Client: My target is methylated-DNA-(protein)-cysteine S-methyltransferase: MDHEFGEPTSTTDRKLCMNDHAPLSPPGADAETRRTAVYLVMSQIPPGKVVSYGELAAMAGLGRAARWVGRLMSQLPDDTSLPWHRVIAAGGRLSLPAGTAAGHEQRMRLRAEGLTIVNDRVDMRRHGWHSTELNG

My starting design is a 73-residue minibinder: SKRELYKELYNYVEYIIKNYPDKVEKYHPSEIFDPLLKLINKGKMSEGEIKNLIGWLKKILKKFKRERAAEQQ

Backbone model:
Amino acid sequence: MDHEFGEPTSTTDRKLCMNDHAPLSPPGADAETRRTAVYLVMSQIPPGKVVSYGELAAMAGLGRAARWVGRLMSQLPDDTSLPWHRVIAAGGRLSLPAGTAAGHEQRMRLRAEGLTIVNDRVDMRRHGWHSTELNG
Amino acid sequence: SKRELYKELYNYVEYIIKNYPDKVEKYHPSEIFDPLLKLINKGKMSEGEIKNLIGWLKKILKKFKRERAAEQQ
Repeated sequence: MDHEFGEPTSTTDRKLCMNDHAPLSPPGADAETRRTAVYLVMSQIPPGKVVSYGELAAMAGLGRAARWVGRLMSQLPDDTSLPWHRVIAAGGRLSLPAGTAAGHEQRMRLRAEGLTIVNDRVDMRRHGWHSTELNG
Repeated sequence: SKRELYKELYNYVEYIIKNYPDKVEKYHPSEIFDPLLKLINKGKMSEGEIKNLIGWLKKILKKFKRERAAEQQ
């Protein structure tokens, strides 16, 4: 039996995610643990491969936390060397608009790594990263 | 036990830092390994959280060993 962060028998993660209109009492260790786990997994995405926000959350042990991962990604420093460009929306969609600086940068980096982008999508069968074993 | 899991987690982190410092530097130590050591010292992670981190560190160590072997050819 696998237990993930925010196991459904606990309401803690759902309460943190669902209370947008009141001051959150951030779970210090829990939030820092989740962030570190996401960064650890993200750092291992190989060049030429991508994952969705939801897949990254699941691999990091967060369960269904795609929106939380997306928010975390927006908080990365501008000069980060973490491969944020390899994290994309479900189905291979590039949700950052091409007309923005971040969307342009993401597309440039992915193309430099050999991905073909068609109609703001990449082929996940070809470029999706499989997490059961790291491919170096 | 949770104590044993923390010891295992620390051992993987320490082994990787000591034996693969070049790889650690390449893989963002200020965002990953420094926070891991801090979290271990605080001792407030759940067993599930610790096990997940150990699993990823095992995969990372296997990758680093493979890369080093390839670099020596």

Where do they meet?

Consultant: Binder helices 2 and 3 cover a mostly helical site. Binder I32, L36, L53, W56, L57 and I60 form a nonpolar face against target T36, A37, Y39, L40 and V41. Around it, binder H28, K42, N52 and K63 make polar contacts with target S81, E32, A60 and Q44, respectively. All structures and binding effects here are computed predictions, not laboratory measurements.

Client: With that design as the reference, how would K42M+L57F change engagement with the target?

Consultant: It weakens predicted engagement greatly. In the reference, binder K42 on helix 2 forms a salt bridge with target E32, and binder L57 on helix 3 rests against target L40. Methionine removes the charge and phenylalanine adds bulk, but the variant has no reliable placement, so either explanation is tentative.

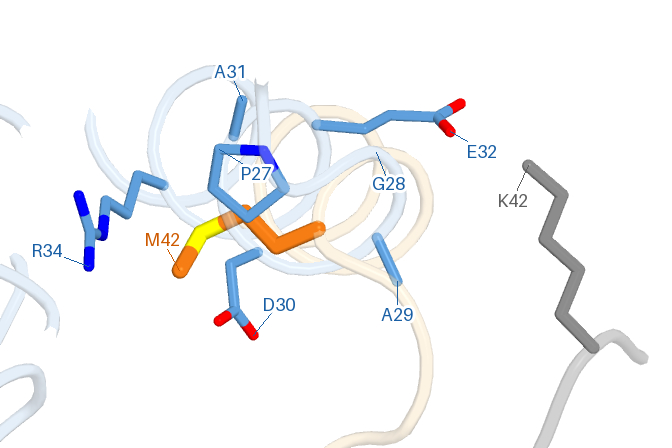
K42M overlaid on the earlier pose near target D30, A31 and E32, with the old side chain gray, the new one orange and target residues blue. Each close-up shows one of several predicted models, with close polar atoms joined by dashes; some don't hold up in repeat predictions, and the text doesn't count them.

Client: Is P29L+N41K something I'd regret ordering?

Consultant: No, predicted binding improves greatly, and this becomes the reference. Both positions lie on helix 2. Binder P29 has no lasting contact, whereas leucine grazes target L40, S43 and Q44; binder position 41 makes no steady contact either way. The pose shifts: binder H28 loses its hydrogen bonds to target S81, while binder E31 leaves target Y39 and hydrogen-bonds to target T80 and the S81 backbone. Removing proline may let the helix settle differently, though neither replacement is tested alone.

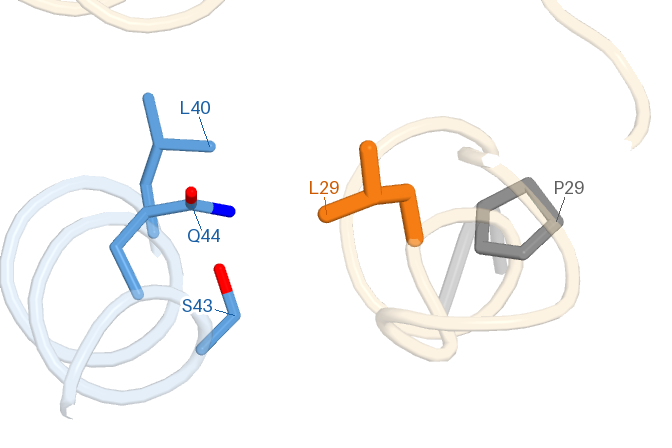
P29L beside target L40, S43 and Q44.

Client: Hypothetically, would Y27F+K63H make this binder worse at binding the target or better?

Consultant: Much worse, by prediction. Binder K63 on helix 3 hydrogen-bonds to target Q44 and touches target L134; the shorter histidine keeps neither contact. On helix 2, Y27F removes a hydroxyl and goes from brushing target S43, Q44 and L82 to brushing S81 and L82. Losing lysine's reach is a plausible cause.

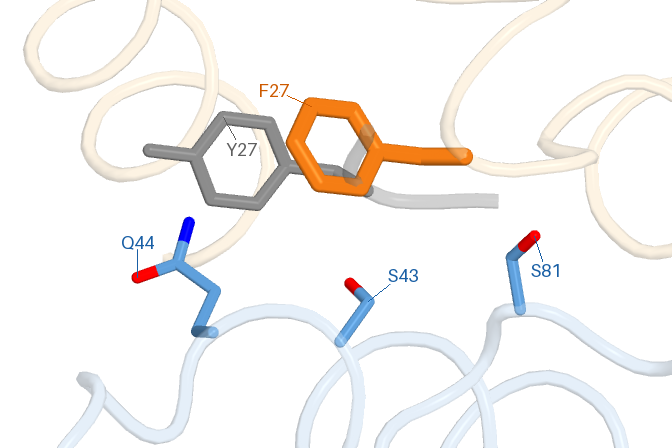
Y27F with target S43, Q44 and S81.

Client: Does N52T+L57Y turn this into a better or a worse binder?

Consultant: A far worse one in the model. Both sit on helix 3. Binder N52 hydrogen-bonds to the backbone of target A60, and threonine loses that link. Tyrosine still meets target L40 as leucine does, but its large, polar-tipped ring may suit that nonpolar spot poorly.

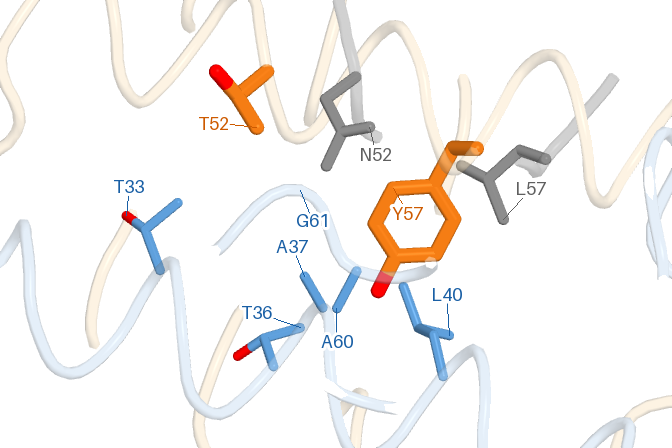
N52T+L57Y with target T36, A37, L40, A60 and G61.

Client: What would L29V+F64I do to engagement?

Consultant: It is predicted to weaken it. Binder L29 loses its light contact with target L40, S43 and Q44, and binder position 64 on helix 3 stops grazing target Q44. The pose also moves, costing binder E31 its bond to the target S81 backbone. The smaller side chains may support the reference pose less well.

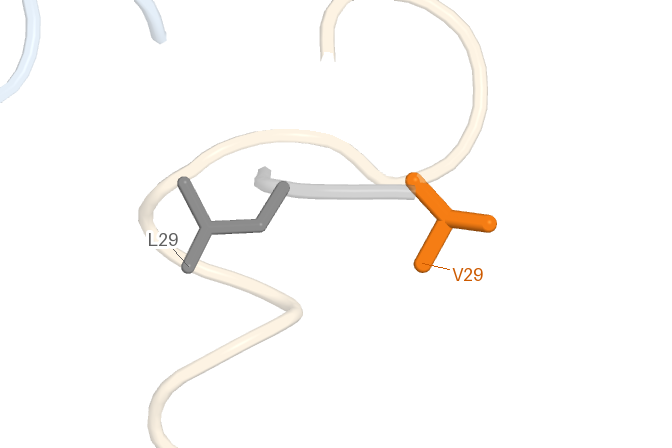
L29V, with the old binder overlaid on the new pose and no target residue close enough to draw.

Client: Would I regret ordering F33L+I60H?

Consultant: Probably; computed binding gets much worse. Binder I60 on helix 3 lies against target L40 and Q44, while binder F33 on helix 2 skims target L40. No dependable pose emerges for the variant, so I can only infer that polar histidine fits badly beside the target's leucine.

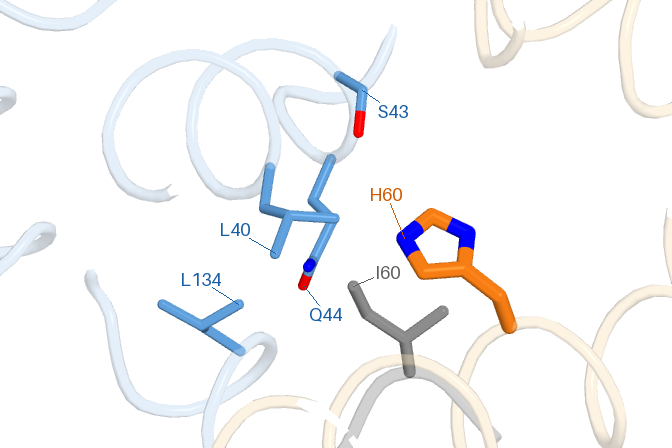
I60H with target L40, S43, Q44 and L134.

Client: Supposing I choose E31I+F33V, is the design worse at binding the target, or better?

Consultant: Far worse, the prediction says. Isoleucine's side chain cannot reproduce binder E31's hydrogen bonds to target T80 and S81, and it sits against target Y39 and L82 in a shifted pose. F33V gives up the faint touch on target L40. New packing elsewhere apparently fails to compensate.

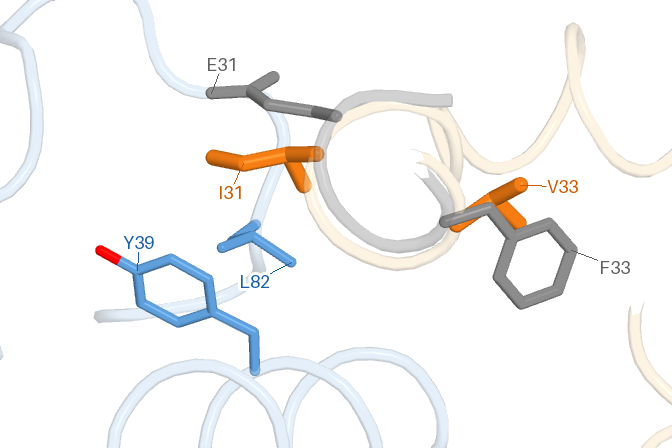
E31I+F33V near target Y39 and L82, with the old binder overlaid on the new pose.

Client: How do you assess L37K+G55N: a better binder or a worse one?

Consultant: Neither; predicted binding stays comparable, and the reference is kept. Binder positions 37 on helix 2 and 55 on helix 3 have no persistent target contact before or after, which probably explains their tolerance.

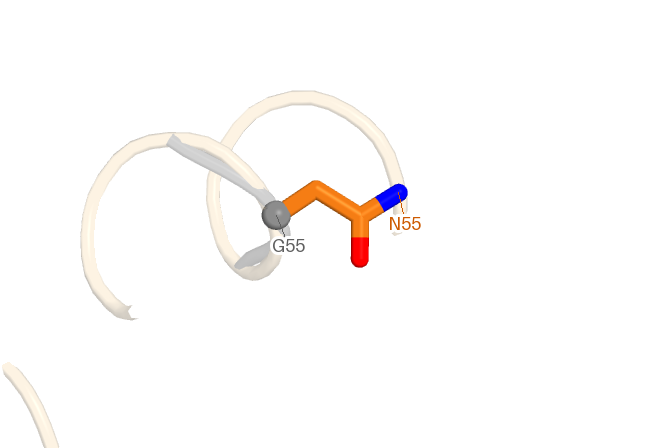
G55N, with no target residue near enough to show.

Client: How would H28S+E49K affect engagement?

Consultant: Modelled engagement weakens. Serine keeps histidine's packing against target S81. On helix 3, binder E49 touches target T33 and lies near the negative target D30. Lysine contacts target D30, T33 and R34, but puts its positive charge beside that arginine. It may simply exchange one repulsion for another, and H28S could also contribute.

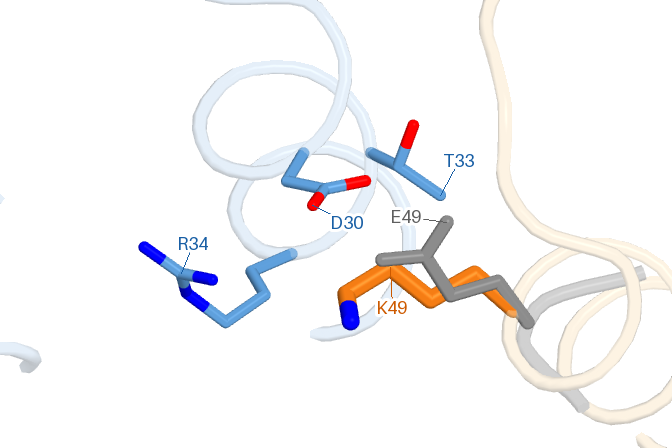
E49K with target D30, T33 and R34.

Client: Is L36V+F64L an order I'd regret?

Consultant: Probably; expected binding falls sharply. Binder L36 on helix 2 sits against target T36, which the shorter valine scarcely reaches. F64L loses the light contact with target Q44. Although the pose shifts and binder I32 and L39 gain packing, the smaller side chains plausibly fill the interface less well.

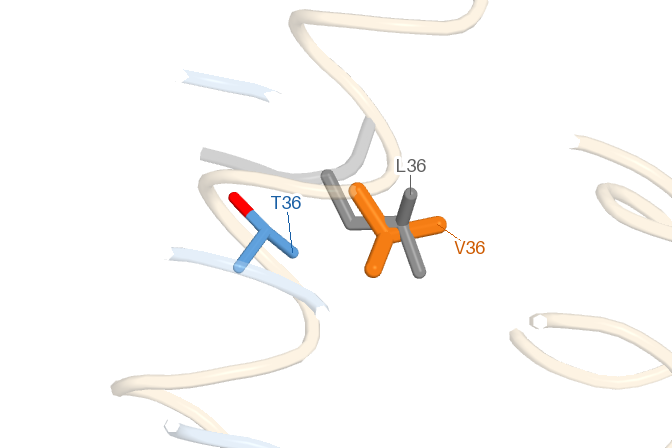
L36V beside target T36, with the old binder overlaid on the new pose.

Client: Suppose the replacements are H28T+W56I. Worse or better?

Consultant: Better in the prediction, so both are carried into the reference. Binder W56 on helix 3 contacts target V41, M59 and L134 and hydrogen-bonds to the M59 backbone. Isoleucine gives up that bond but nestles among target A37, L40, V41 and A60, a nonpolar patch that may prefer a compact aliphatic group. Binder F64 now rests on target Q44, while H28T loses contact with target S81. The credit belongs to the pair.

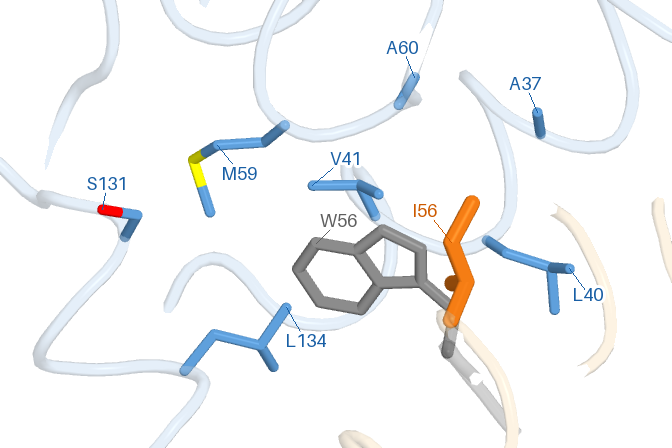
W56I with target A37, L40, V41, M59 and A60.

Client: Does M45S+R66Q give a better or a worse binder?

Consultant: A much worse one, as modelled. Binder M45, in the loop between helices 2 and 3, leans on target T33, and binder R66 on helix 3 brushes the target's end, E133 to G136. Serine may be too short, or arginine's charge may matter, but the variant's placement is too uncertain to tell.

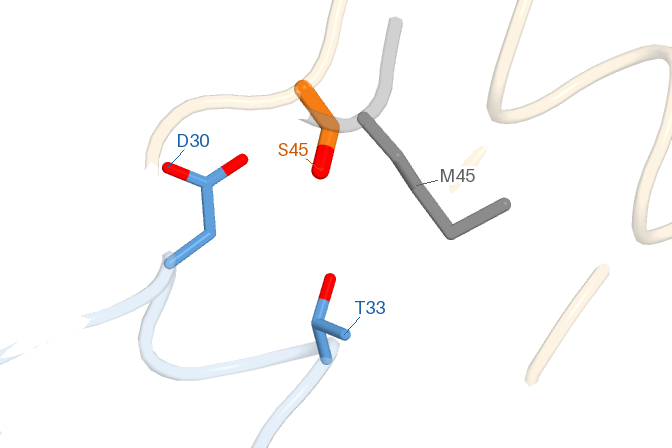
M45S near target D30 and T33.

Client: How would engagement change with Y27W+I60A?

Consultant: It is expected to weaken. Binder Y27 now lies against target S81 and L82; tryptophan spreads across target Y39, P77, T80 and L82. The pose shifts, and binder E31 loses its hydrogen bonds, although binder E25 gains one to target S81. I60A keeps contact with target Q44 but loses L40. The broader aromatic contact seems not to repay those losses.

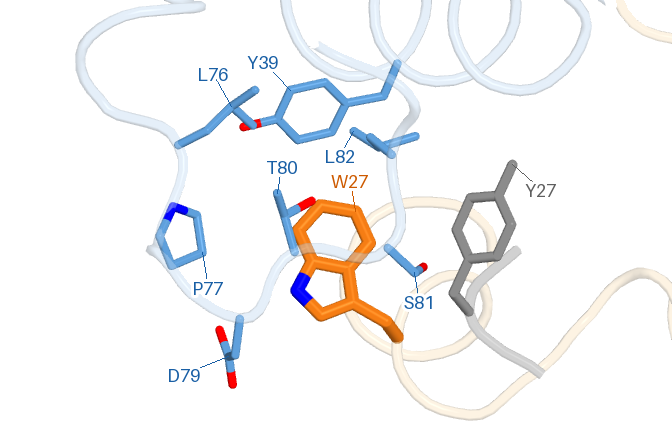
Y27W with target Y39, P77, T80, S81 and L82.

Client: Would I be sorry to order E31N+K63F?

Consultant: Probably; predicted binding is far worse. E31N loses the hydrogen bonds to target T80 and S81. K63F trades its hydrogen bond to target Q44 for a glancing touch, and binder F64 stops packing there too. Losing polar links in both regions likely explains the drop.

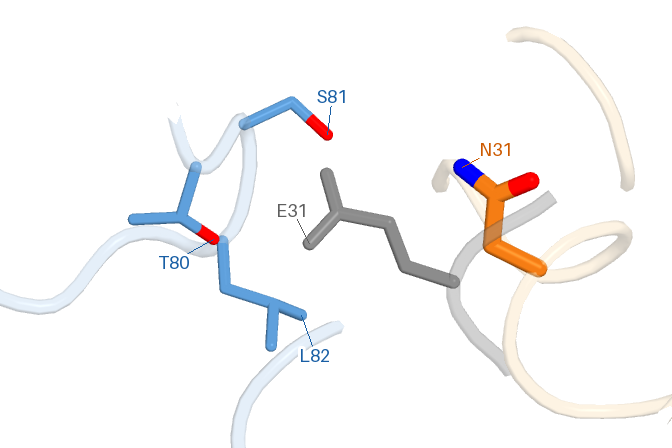
E31N with target T80, S81 and L82.

Client: Hypothetically, is binding worse or better with I32V+M45I?

Consultant: Neither; it is computed to be about the same, so the reference stands. On helix 2, I32V keeps contact with target Y39 and L40 but lets go of L82. M45I still meets target T33, and binder E49 gains a salt bridge with target R34. Both positions appear to accept a similar nonpolar side chain.

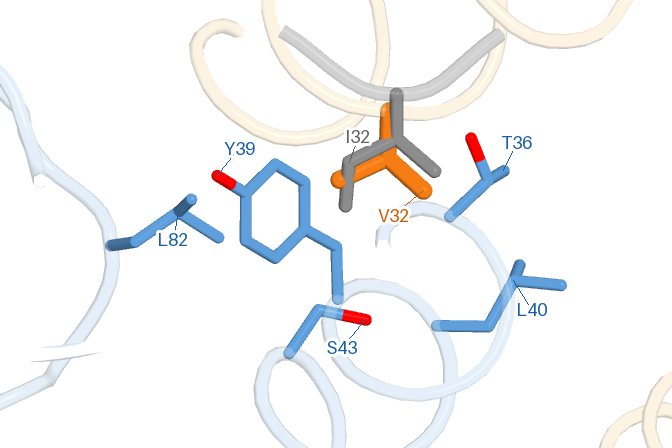
I32V with target Y39, L40 and L82.

Client: Would you judge E31D+E67I a better or a worse binder?

Consultant: A worse one, by prediction. Aspartate keeps binder E31's charge but is one carbon shorter, and it only skims target Y39 and L82 instead of bonding to T80 and S81. Binder position 67 on helix 3 has no steady contact either way, while binder K63 gains a bond to the target Q44 backbone. This round suggests that charge cannot substitute for reach.

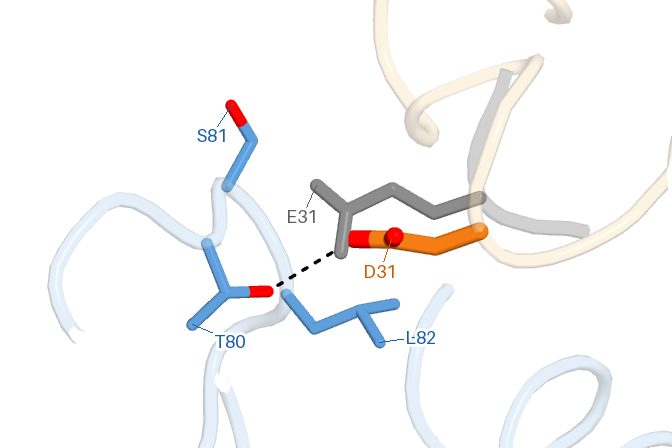
E31D with target T80, S81 and L82.

Client: Which design ranks highest overall?

Consultant: The one carrying H28T+P29L+N41K+W56I, with a confidently modelled interface and far better predicted binding than the start: SKRELYKELYNYVEYIIKNYPDKVEKYTLSEIFDPLLKLIKKGKMSEGEIKNLIGILKKILKKFKRERAAEQQ

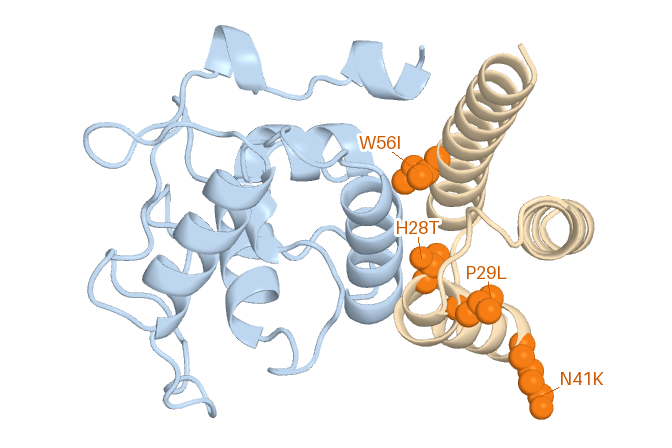
The whole final complex, with the target pale blue, the binder pale orange and side chains that differ from the start as orange spheres.

Client: What does this target want from a binder?

Consultant: The predictions favor a nonpolar face over target T36, A37, Y39, L40 and V41, supplied by binder I32, F33, L36, L53, I56, L57 and I60. They also favor leucine at binder position 29, and methionine or isoleucine at binder position 45 against target T33.

Around that face, they favor polar side chains with enough reach: binder E31 to target T80 and S81, binder K42 to target E32, binder N52 to the target A60 backbone, and binder K63 to target Q44.

Every round pairs its replacements, so single-position preferences remain inferences. Still, the predictions argue against removing those polar links, shortening binder L36, I60 or F64, putting aromatic rings at binder position 57, or placing a positive charge beside target R34.